Substitutions in a nanobody against a Roadblock/LAMTOR2 protein

The target is a Roadblock/LAMTOR2 domain-containing protein from Pseudomonadota: MSRSSELLKLPGAVAAGLFSRKGFLEEFEGPFPASEAAGLAGLCSAITLTMEMQGLLLERLTGEPGWAGCYGWAAWGPGSAIVAVDDSMCIVQTPATSFDEVFSAMRTAAGVEVSETE

The starting nanobody, numbered sequentially rather than by an antibody scheme, is: QWQLVESGGGLVQAGGSLRLSCTASGRTSGDYGDGWYRQTAGNEREWVAFISSTGNPIYADSVKGRFTISRDNAKNTVYLQMNSLKPEDTAVYYCARSDVRVKGGRFYDYWGQGTPVTVSS

Co-folded model of the target and the binder:
């Protein structure tokens, strides 16, 4: 059973995948062609790296521990959003979904599959 | 690796029903998801429905409540039950199967040749 298939159980989820820090797609389920899903992995990894850099700066500026870790991010448009946590991404339809619920579920799933064998 | 063959298309009056089938042959192992897409002349292929490797269905907004995707693993067949058909559902319908995990850094989709559906008013 894949991590992507578990993420698809989230309310409003239409696609889910795993990506490496180097931008390679490792898993994907959803209604996108493989070439577009691969491009999405590259974009997700780049954004996550940028957020990590921002986190390092914020930790120094505020003194709050925990900013230096990669939390997660979301980007949204008129009817859908992409949410990323650690090495996973999920595309959701925004009218049906709470971002807090999506982040919480993705953080739990990432913690449950800590091993590199998944 | 997989070869997909669609069937069940045809001509139907508005308000009618059709059931499309997609039978996969070749490879017998691995985790995969299946989807249905449709295309009209001069337009890009549009996603219709998807069924995950664990059997969770997902639908495009334009077909929710009217179409149902299902899979019979014993027959290696994916179905699209289309009810309450409208003239705007007229298209060539394609099934597709995708691996869940990428092997060797490459990600592949497997497509059928399509089955035409015409909904007359």
């Amino acid at each position: 059973m894949s991590r992507s298939s578990e993420l698809l159980k989230l309310p409003g989820a239409v696609a889910a995948g795993l990506f490496s820090r180097k931008g390679f797609l490792e898993e994907f389920e959803g209604p996108f062609p493989a070439s577009e899903a691969a491009g999405l992995a590259g974009l997700c990894s780049a954004i996550t790296l940028t957020m990590e850099m921002q986190g390092l700066l914020l930790e120094r500026l505020t003194g709050e521990p925990g900013w230096a870790g990669c939390y997660g991010w979301a980007a949204w448009g008129p009817g859908s959003a992409i949410v990323a946590v650690d090495d996973s991404m999920c595309i959701v339809q925004t009218p049906a979904t709470s971002f807090d619920e999506v982040f919480s579920a993705m953080r739990t799933a990432a913690g449950v599959e800590v091993s590199e064998t998944e | 690796q997989w070869q997909l063959v669609e069937s069940g298309g045809g001509l139907v009056q508005a308000g009618g029903s059709l059931r499309l089938s997609c039978t996969a042959s070749g490879r017998t192992s691995g985790d995969y998801g299946d989807g249905w897409y449709r295309q009209t002349a001069g337009n890009e292929r549009e996603w219709v429905a998807f069924i995950s490797s664990t059997g969770n269905p997902i639908y495009a907004d334009s077909v929710k409540g009217r179409f149902t995707i299902s899979r019979d693993n014993a027959k290696n067949t994916v179905y699209l039950q289309m009810n309450s058909l409208k003239p705007e559902d007229t298209a060539v319908y394609y099934c597709a199967r995708s691996d869940v995990r990428v092997k060797g850094g490459r990600f592949y989709d497997y497509w059928g040749q399509g089955t035409p559906v015409t909904v007359s008013s």

Every structure and outcome here is a computed prediction, not a laboratory measurement.

Q: The binder's Tyr108, in CDR3, only grazes target Ala34. Does Y108W leave affinity intact?

A: Yes, predicted affinity is intact. Tryptophan finds no lasting contact, so this side chain probably contributes little. We stay with the starting design.

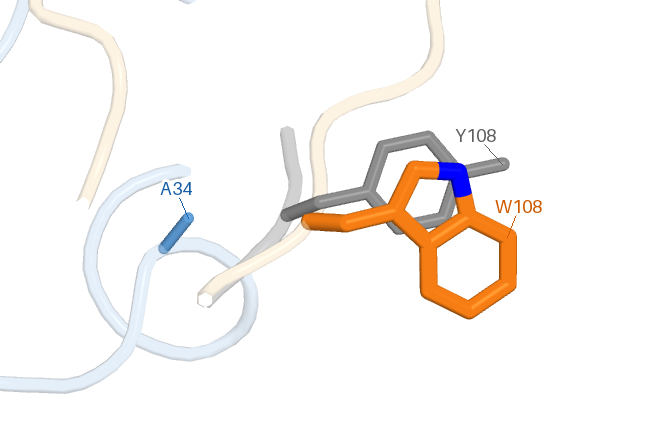
Y108W beside target Ala34, with the old side chain gray, the new one orange and the target blue. In every panel, a dashed line is a polar contact in that particular model; a bond that most other predictions lack is treated as absent in the text.

Q: Phe50 in CDR2 rests on target Glu29 and Gly30, while Val100 and Val102 in CDR3 form backbone hydrogen bonds with target Phe28 and Glu26. Give me a call on F50Y+V100Q+V102I: keep, cut, or indifferent?

A: Cut; predicted binding worsens. Tyr50 adds a hydrogen bond to target Glu29, but the CDR3 backbone bonds disappear. Losing that pairing with the target's strand may be the cost, though no single substitution can be blamed.

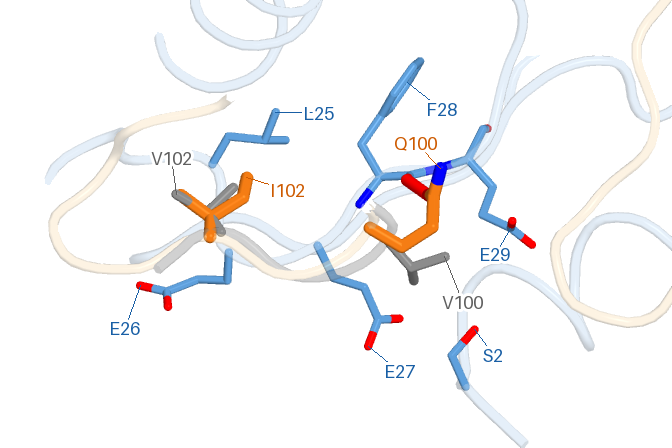
V100Q and V102I along the target stretch from Leu25 to Glu29.

Q: Val102 also leans against target Glu26. Is binding preserved in the V102Y mutant?

A: Yes, essentially preserved in the model. Tyrosine keeps the backbone bond and spreads over target Leu25 through Phe28, suggesting that the backbone matters more here than extra bulk. Valine stays.

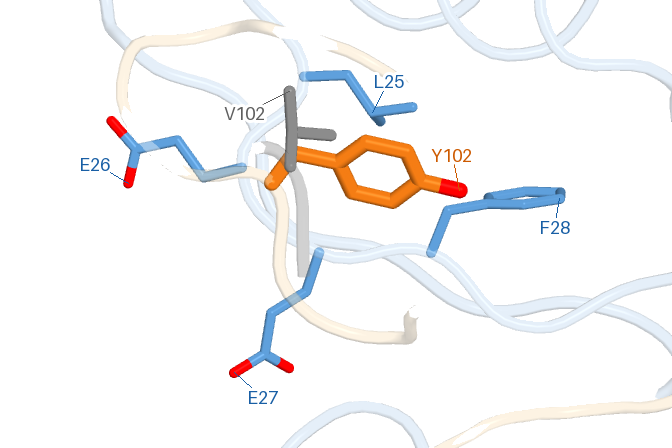
V102Y with target Leu25, Glu26, Glu27 and Phe28.

Q: Asp109 in CDR3 lies against target Pro33 and Ala34, hydrogen-bonding to the latter's backbone. Does D109G leave affinity intact?

A: No, predicted affinity drops. The mutant cannot be placed reliably, so there are no contacts to read. Glycine gives up the side chain and may loosen the loop.

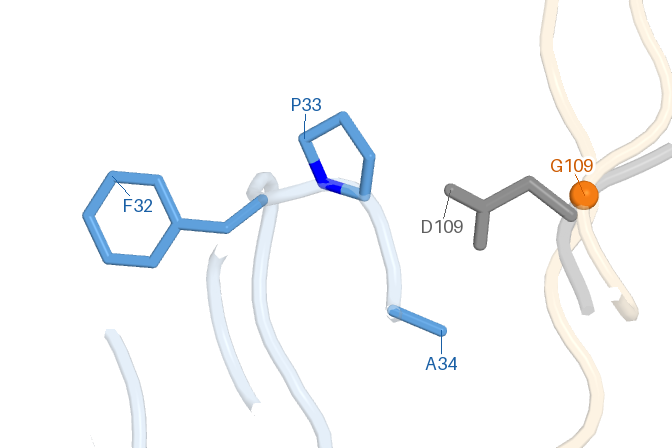
D109G with target Phe32, Pro33 and Ala34.

Q: Ser52 in CDR2 brushes target Leu8 and Glu29. In CDR3, Asp99 skims target Phe28, and Phe107 covers target Leu25, Phe28 and Ala34. Your call on S52Q+D99F+F107I: keep, cut, or indifferent?

A: Indifferent; predicted binding is flat, and nothing carries forward. Gln52 bonds to the backbone of target Ala13, Phe99 stays marginal, and Ile107 trades target Phe28 for Ala38. Gains and losses may cancel.

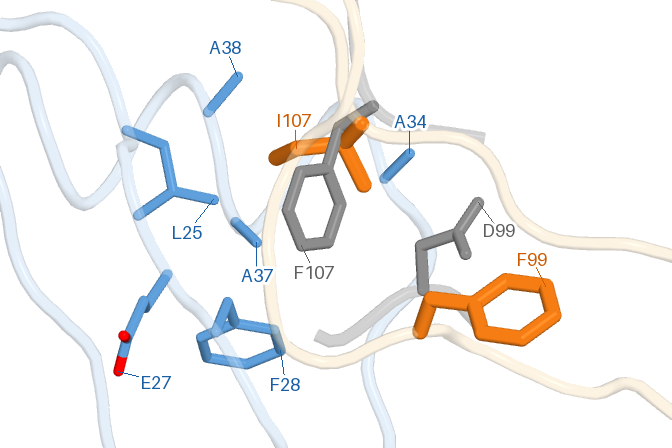
F107I and D99F near target Leu25, Phe28, Ala34 and Ala38.

Q: Arg101 in CDR3 forms a salt bridge with target Glu27, while Phe50 meets target Glu29 and Gly30, and Asp109 meets target Pro33 and Ala34. Is binding preserved in F50M+R101M+D109P?

A: No, it is predicted to fall sharply, and no dependable arrangement emerges. Removing a ring, removing charges or constraining the loop with proline could each contribute.

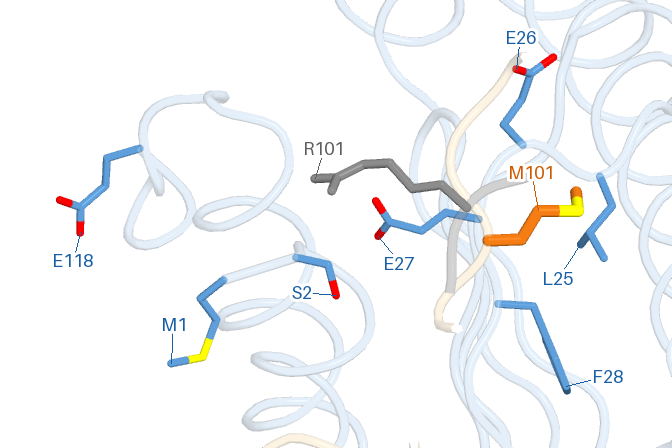
R101M with target Ser2, Glu27 and their neighbours.

Q: Ser52 hardly reaches target Leu8 and Glu29. Does S52I leave affinity intact?

A: Yes, modelled affinity is about the same. Isoleucine settles against both, but losses elsewhere, including Arg101's salt bridge, perhaps offset that. Serine stays.

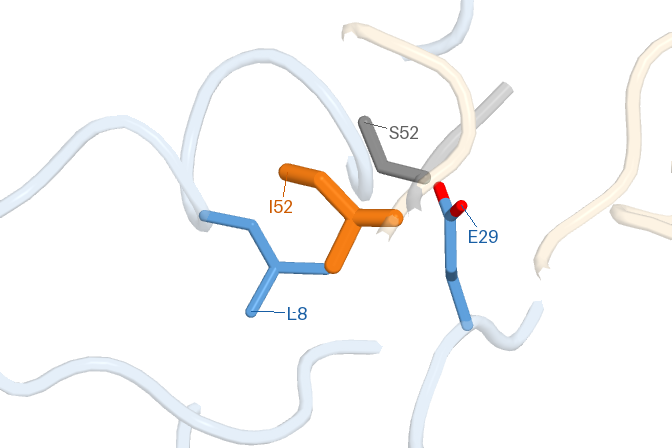
S52I with target Leu8 and Glu29.

Q: Ser98 in CDR3 has no stable partner, Arg101 pairs with target Glu27, and Val102 bonds to target Glu26. Keep, cut, or indifferent on S98R+R101K+V102A?

A: Keep; predicted binding improves, making this the best design so far. Arg98 lies on target Phe28 and hydrogen-bonds to the backbone of target Gly30 and Phe32. Lys101 retains the salt bridge, and Ala102 the backbone bond. Arginine's long reach and hydrogen-bond donors plausibly help, but it is not tested alone.

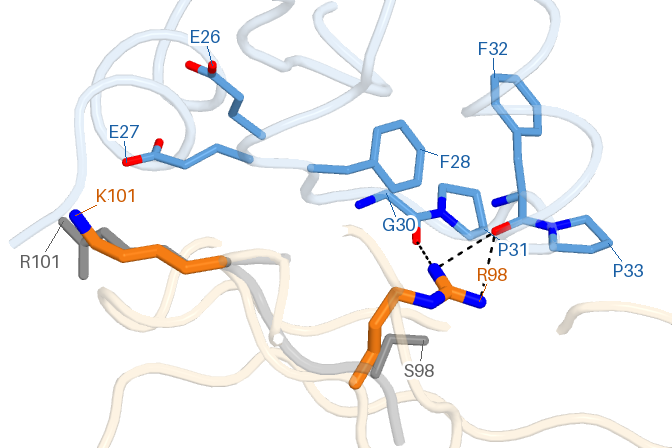
R101K and S98R with target Glu27, Phe28, Gly30 and Phe32.

Q: In CDR1, Asp31 grazes target Met1 and Gly33 grazes target Glu29. Thr54 in CDR2 sits on target Met1 and Ser5. Is binding preserved in D31E+G33S+T54A?

A: Preserved and improved, by prediction, so all three join the best design so far. Glu31 hydrogen-bonds to the backbone of target Met1 and Ser2, Ser33 remains peripheral, and Ala54 keeps the Met1 contact. Glutamate's extra length may be what helps, though the substitutions come together.

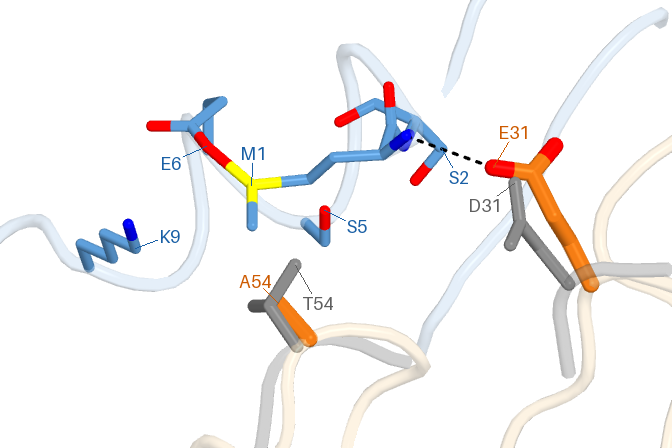
T54A and D31E near target Met1, Ser2 and Ser5.

Q: Phe50 lays its ring over target Glu29 and Gly30. Does F50Q leave affinity intact?

A: No, predicted affinity drops steeply, and the binder's placement becomes uncertain. Glycine leaves the target backbone exposed, and a broad ring probably covers it better than a flexible, polar amide.

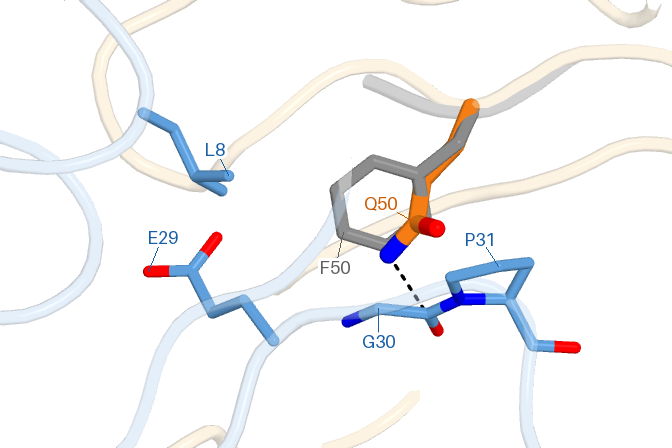
F50Q with target Leu8, Glu29, Gly30 and Pro31.

Q: Phe107 now touches target Leu25, Glu27, Phe28 and Ala34. Give me a call on F107L: keep, cut, or indifferent?

A: Keep; computed binding improves, and Leu107 enters the best design so far. It holds target Leu25, Phe28 and Ala34, and may fit this nonpolar patch more comfortably. Elsewhere Phe50 gains target Leu8 and Ala102 gains target Leu25, but other contacts lapse, so the explanation is incomplete.

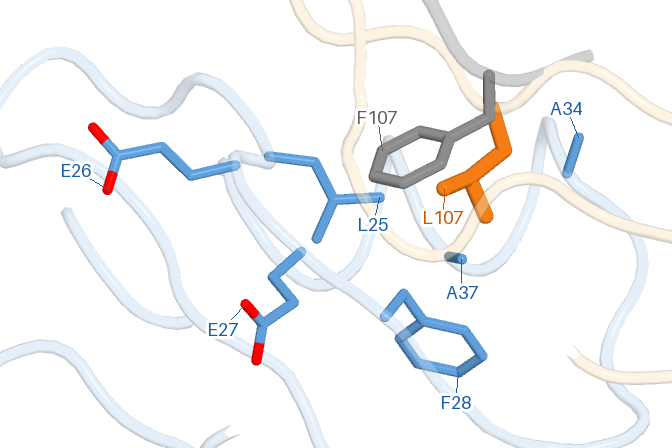
F107L with target Leu25, Glu27, Phe28 and Ala34.

Q: Ser33 skims target Glu29, Ser53 in CDR2 hydrogen-bonds to it through both backbone and side chain, and Leu107 occupies the nonpolar patch. Is binding preserved in S33G+S53T+L107Y?

A: No, predicted binding is greatly reduced. Gly33 stays marginal, Thr53 loses the side-chain bond, and Tyr107 adds a bond to the backbone of target Phe28. The lost bond or the return of a large ring could be responsible.

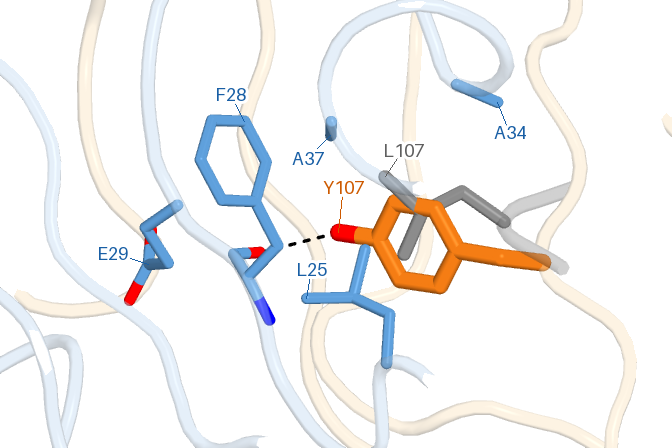
L107Y with target Leu25, Phe28 and Ala34.

Q: Glu31 bonds to target Ser2 but sits near the like-charged target Glu27. Ser52 brushes target Leu8, and Gly105 in CDR3 brushes target Phe24. Does E31K+S52T+G105M leave affinity intact?

A: No, expected affinity drops. Thr52 and Met105 make firmer contact with those neighbours, but Lys31 loses the hydrogen bond. That bond may be worth more than relief from charge repulsion, although E31K is not isolated.

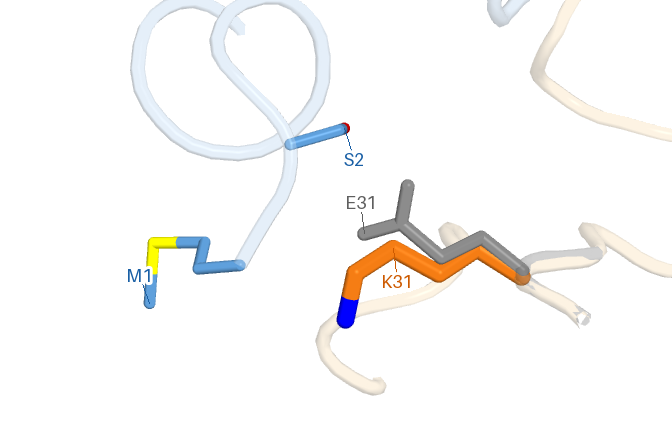
E31K beside target Met1 and Ser2.

Q: Ala102 touches target Leu25 and Glu26, Gly105 lies near target Phe24, and Leu107 meets target Leu25, Phe28 and Ala34. Your call on A102S+G105L+L107Y?

A: Cut; modelled binding worsens. Ser102 and Tyr107 add hydrogen bonds to the target backbone, and Leu105 reaches target Phe24, while Phe50 loses target Leu8. The contacts do not clearly explain the decline; hydroxyls may be costly to bury here.

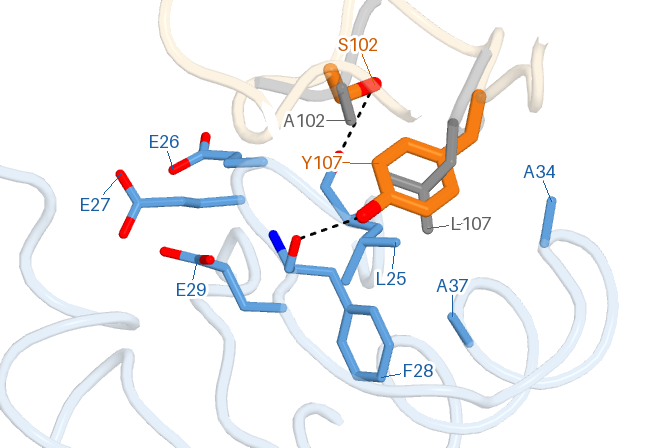
L107Y and A102S with target Leu25, Glu26, Phe28 and Ala34.

Q: Glu31 holds target Ser2, Ser33 grazes target Glu29, and Ile58 in CDR2 rests on target Val14. Is binding preserved in E31D+S33F+I58L?

A: No, it is predicted to be much weaker. Asp31 loses the hydrogen bond, Phe33 presses on target Glu29, and Leu58 still meets target Val14. Shorter reach at position 31 or crowding at 33 might account for it.

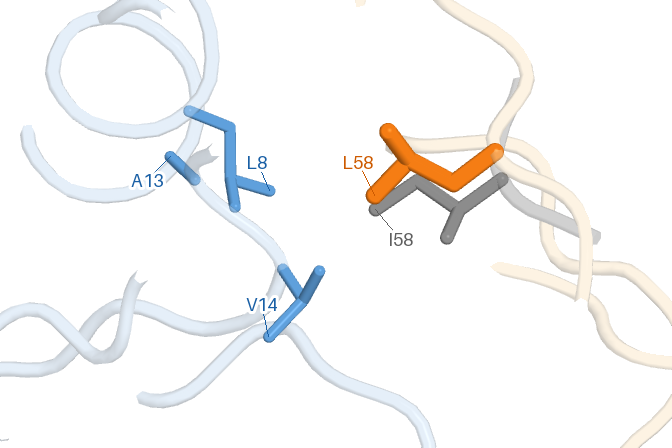
I58L with target Leu8, Ala13 and Val14.

Q: Phe50 spans target Leu8 and Glu29 through Pro31, Ala102 pairs with target Glu26, and Leu107 covers the nonpolar patch. Does F50N+A102H+L107F leave affinity intact?

A: No, predicted affinity plunges, with no trustworthy structure to inspect. The result echoes F50Q, another amide in place of the ring, but this mutant also undoes the favorable F107L.

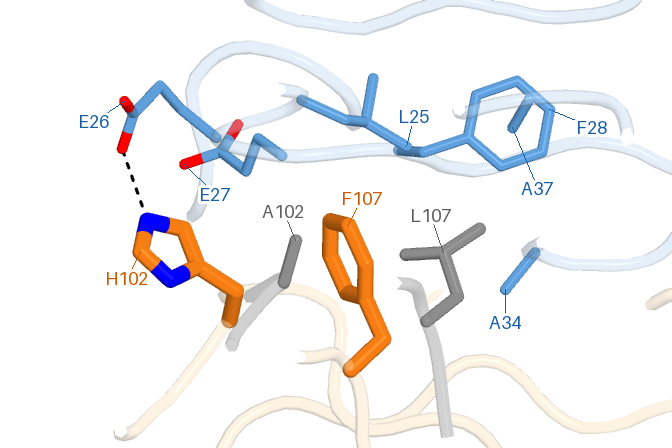
L107F and A102H near target Leu25, Glu26, Phe28 and Ala34.

Q: Glu31 and Ala54 contact target Ser2 and Met1 respectively, and Leu107 contacts target Leu25, Phe28 and Ala34. Keep, cut, or indifferent on E31D+A54S+L107F?

A: Cut; predicted binding worsens. Asp31 and Ser54 scarcely reach the target, and Phe107 exchanges target Ala34 for Glu27. Reversing F107L probably costs something, as may the looser hold on the target's N-terminus.

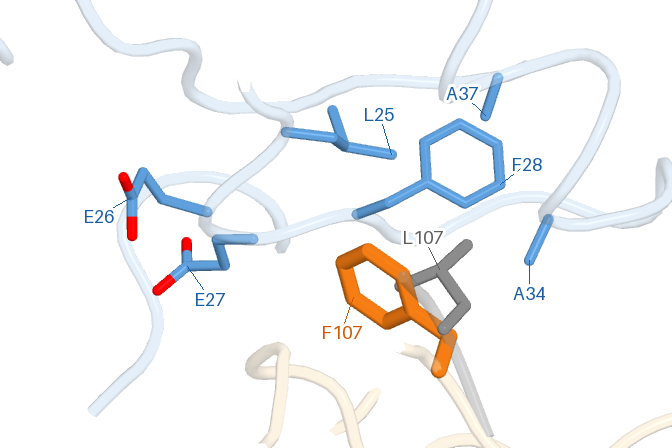
L107F with target Leu25, Glu27, Phe28 and Ala34.

Q: Val100 and Ala102 pair with the backbone of target Phe28 and Glu26, and Lys101 bridges to target Glu27. Is binding preserved in V100N+K101N+A102H?

A: No, computed binding is far weaker. Asn100 bonds to target Glu29 and His102 to target Glu26, but the backbone-to-backbone pairing and salt bridge are gone. The new bonds seem to be poor replacements.

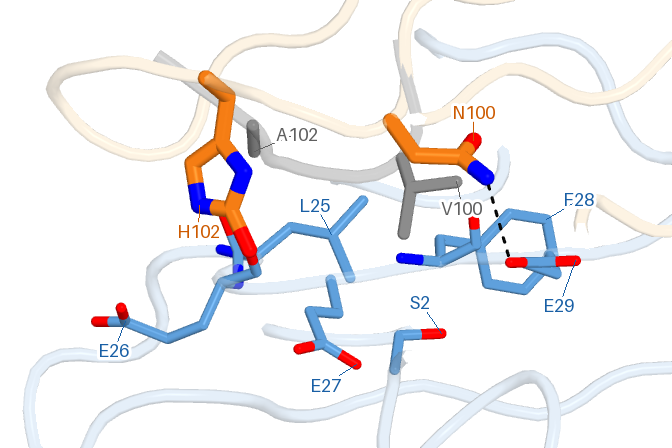
A102H and V100N along target Glu26, Glu27, Phe28 and Glu29.

The best design overall carries D31E+G33S+T54A+S98R+R101K+V102A+F107L. Its interface is modelled with confidence, and it is predicted to bind far better than the start: QWQLVESGGGLVQAGGSLRLSCTASGRTSGEYSDGWYRQTAGNEREWVAFISSAGNPIYADSVKGRFTISRDNAKNTVYLQMNSLKPEDTAVYYCARRDVKAKGGRLYDYWGQGTPVTVSS

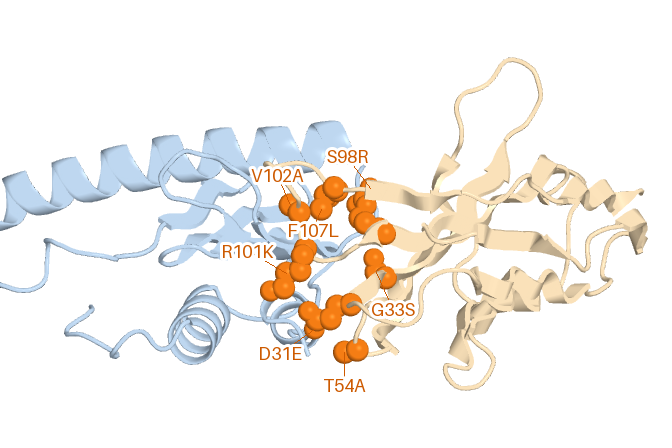
The whole final complex, with the target pale blue, the binder pale orange and side chains that differ from the start as orange spheres.

The predictions favor a binder that follows the target's strand from Glu26 to Glu29. Binder positions 100 and 102 supply backbone pairing, with valine at 100 and some freedom of size at 102. A positive side chain at 101 meets target Glu27, and serine at 53 bonds to target Glu29.

Around that strand, they favor phenylalanine at 50 over target Gly30, and leucine rather than phenylalanine at 107 against target Leu25, Phe28 and Ala34. Single substitutions support both choices. Arginine at 98 and glutamate at 31 reach the target backbone, though their support comes from combined mutants. The binder's Trp47 and Ile58 add nonpolar contact with target Pro31 and Val14.

The predictions disfavor an amide at 50 and, in the starting design, glycine at 109. Combinations that put an amide at 100, remove the charge at 101, replace Glu31 or put tyrosine at 107 also fare poorly. Extra bulk at 52, 102 or 108 brings no predicted gain on its own.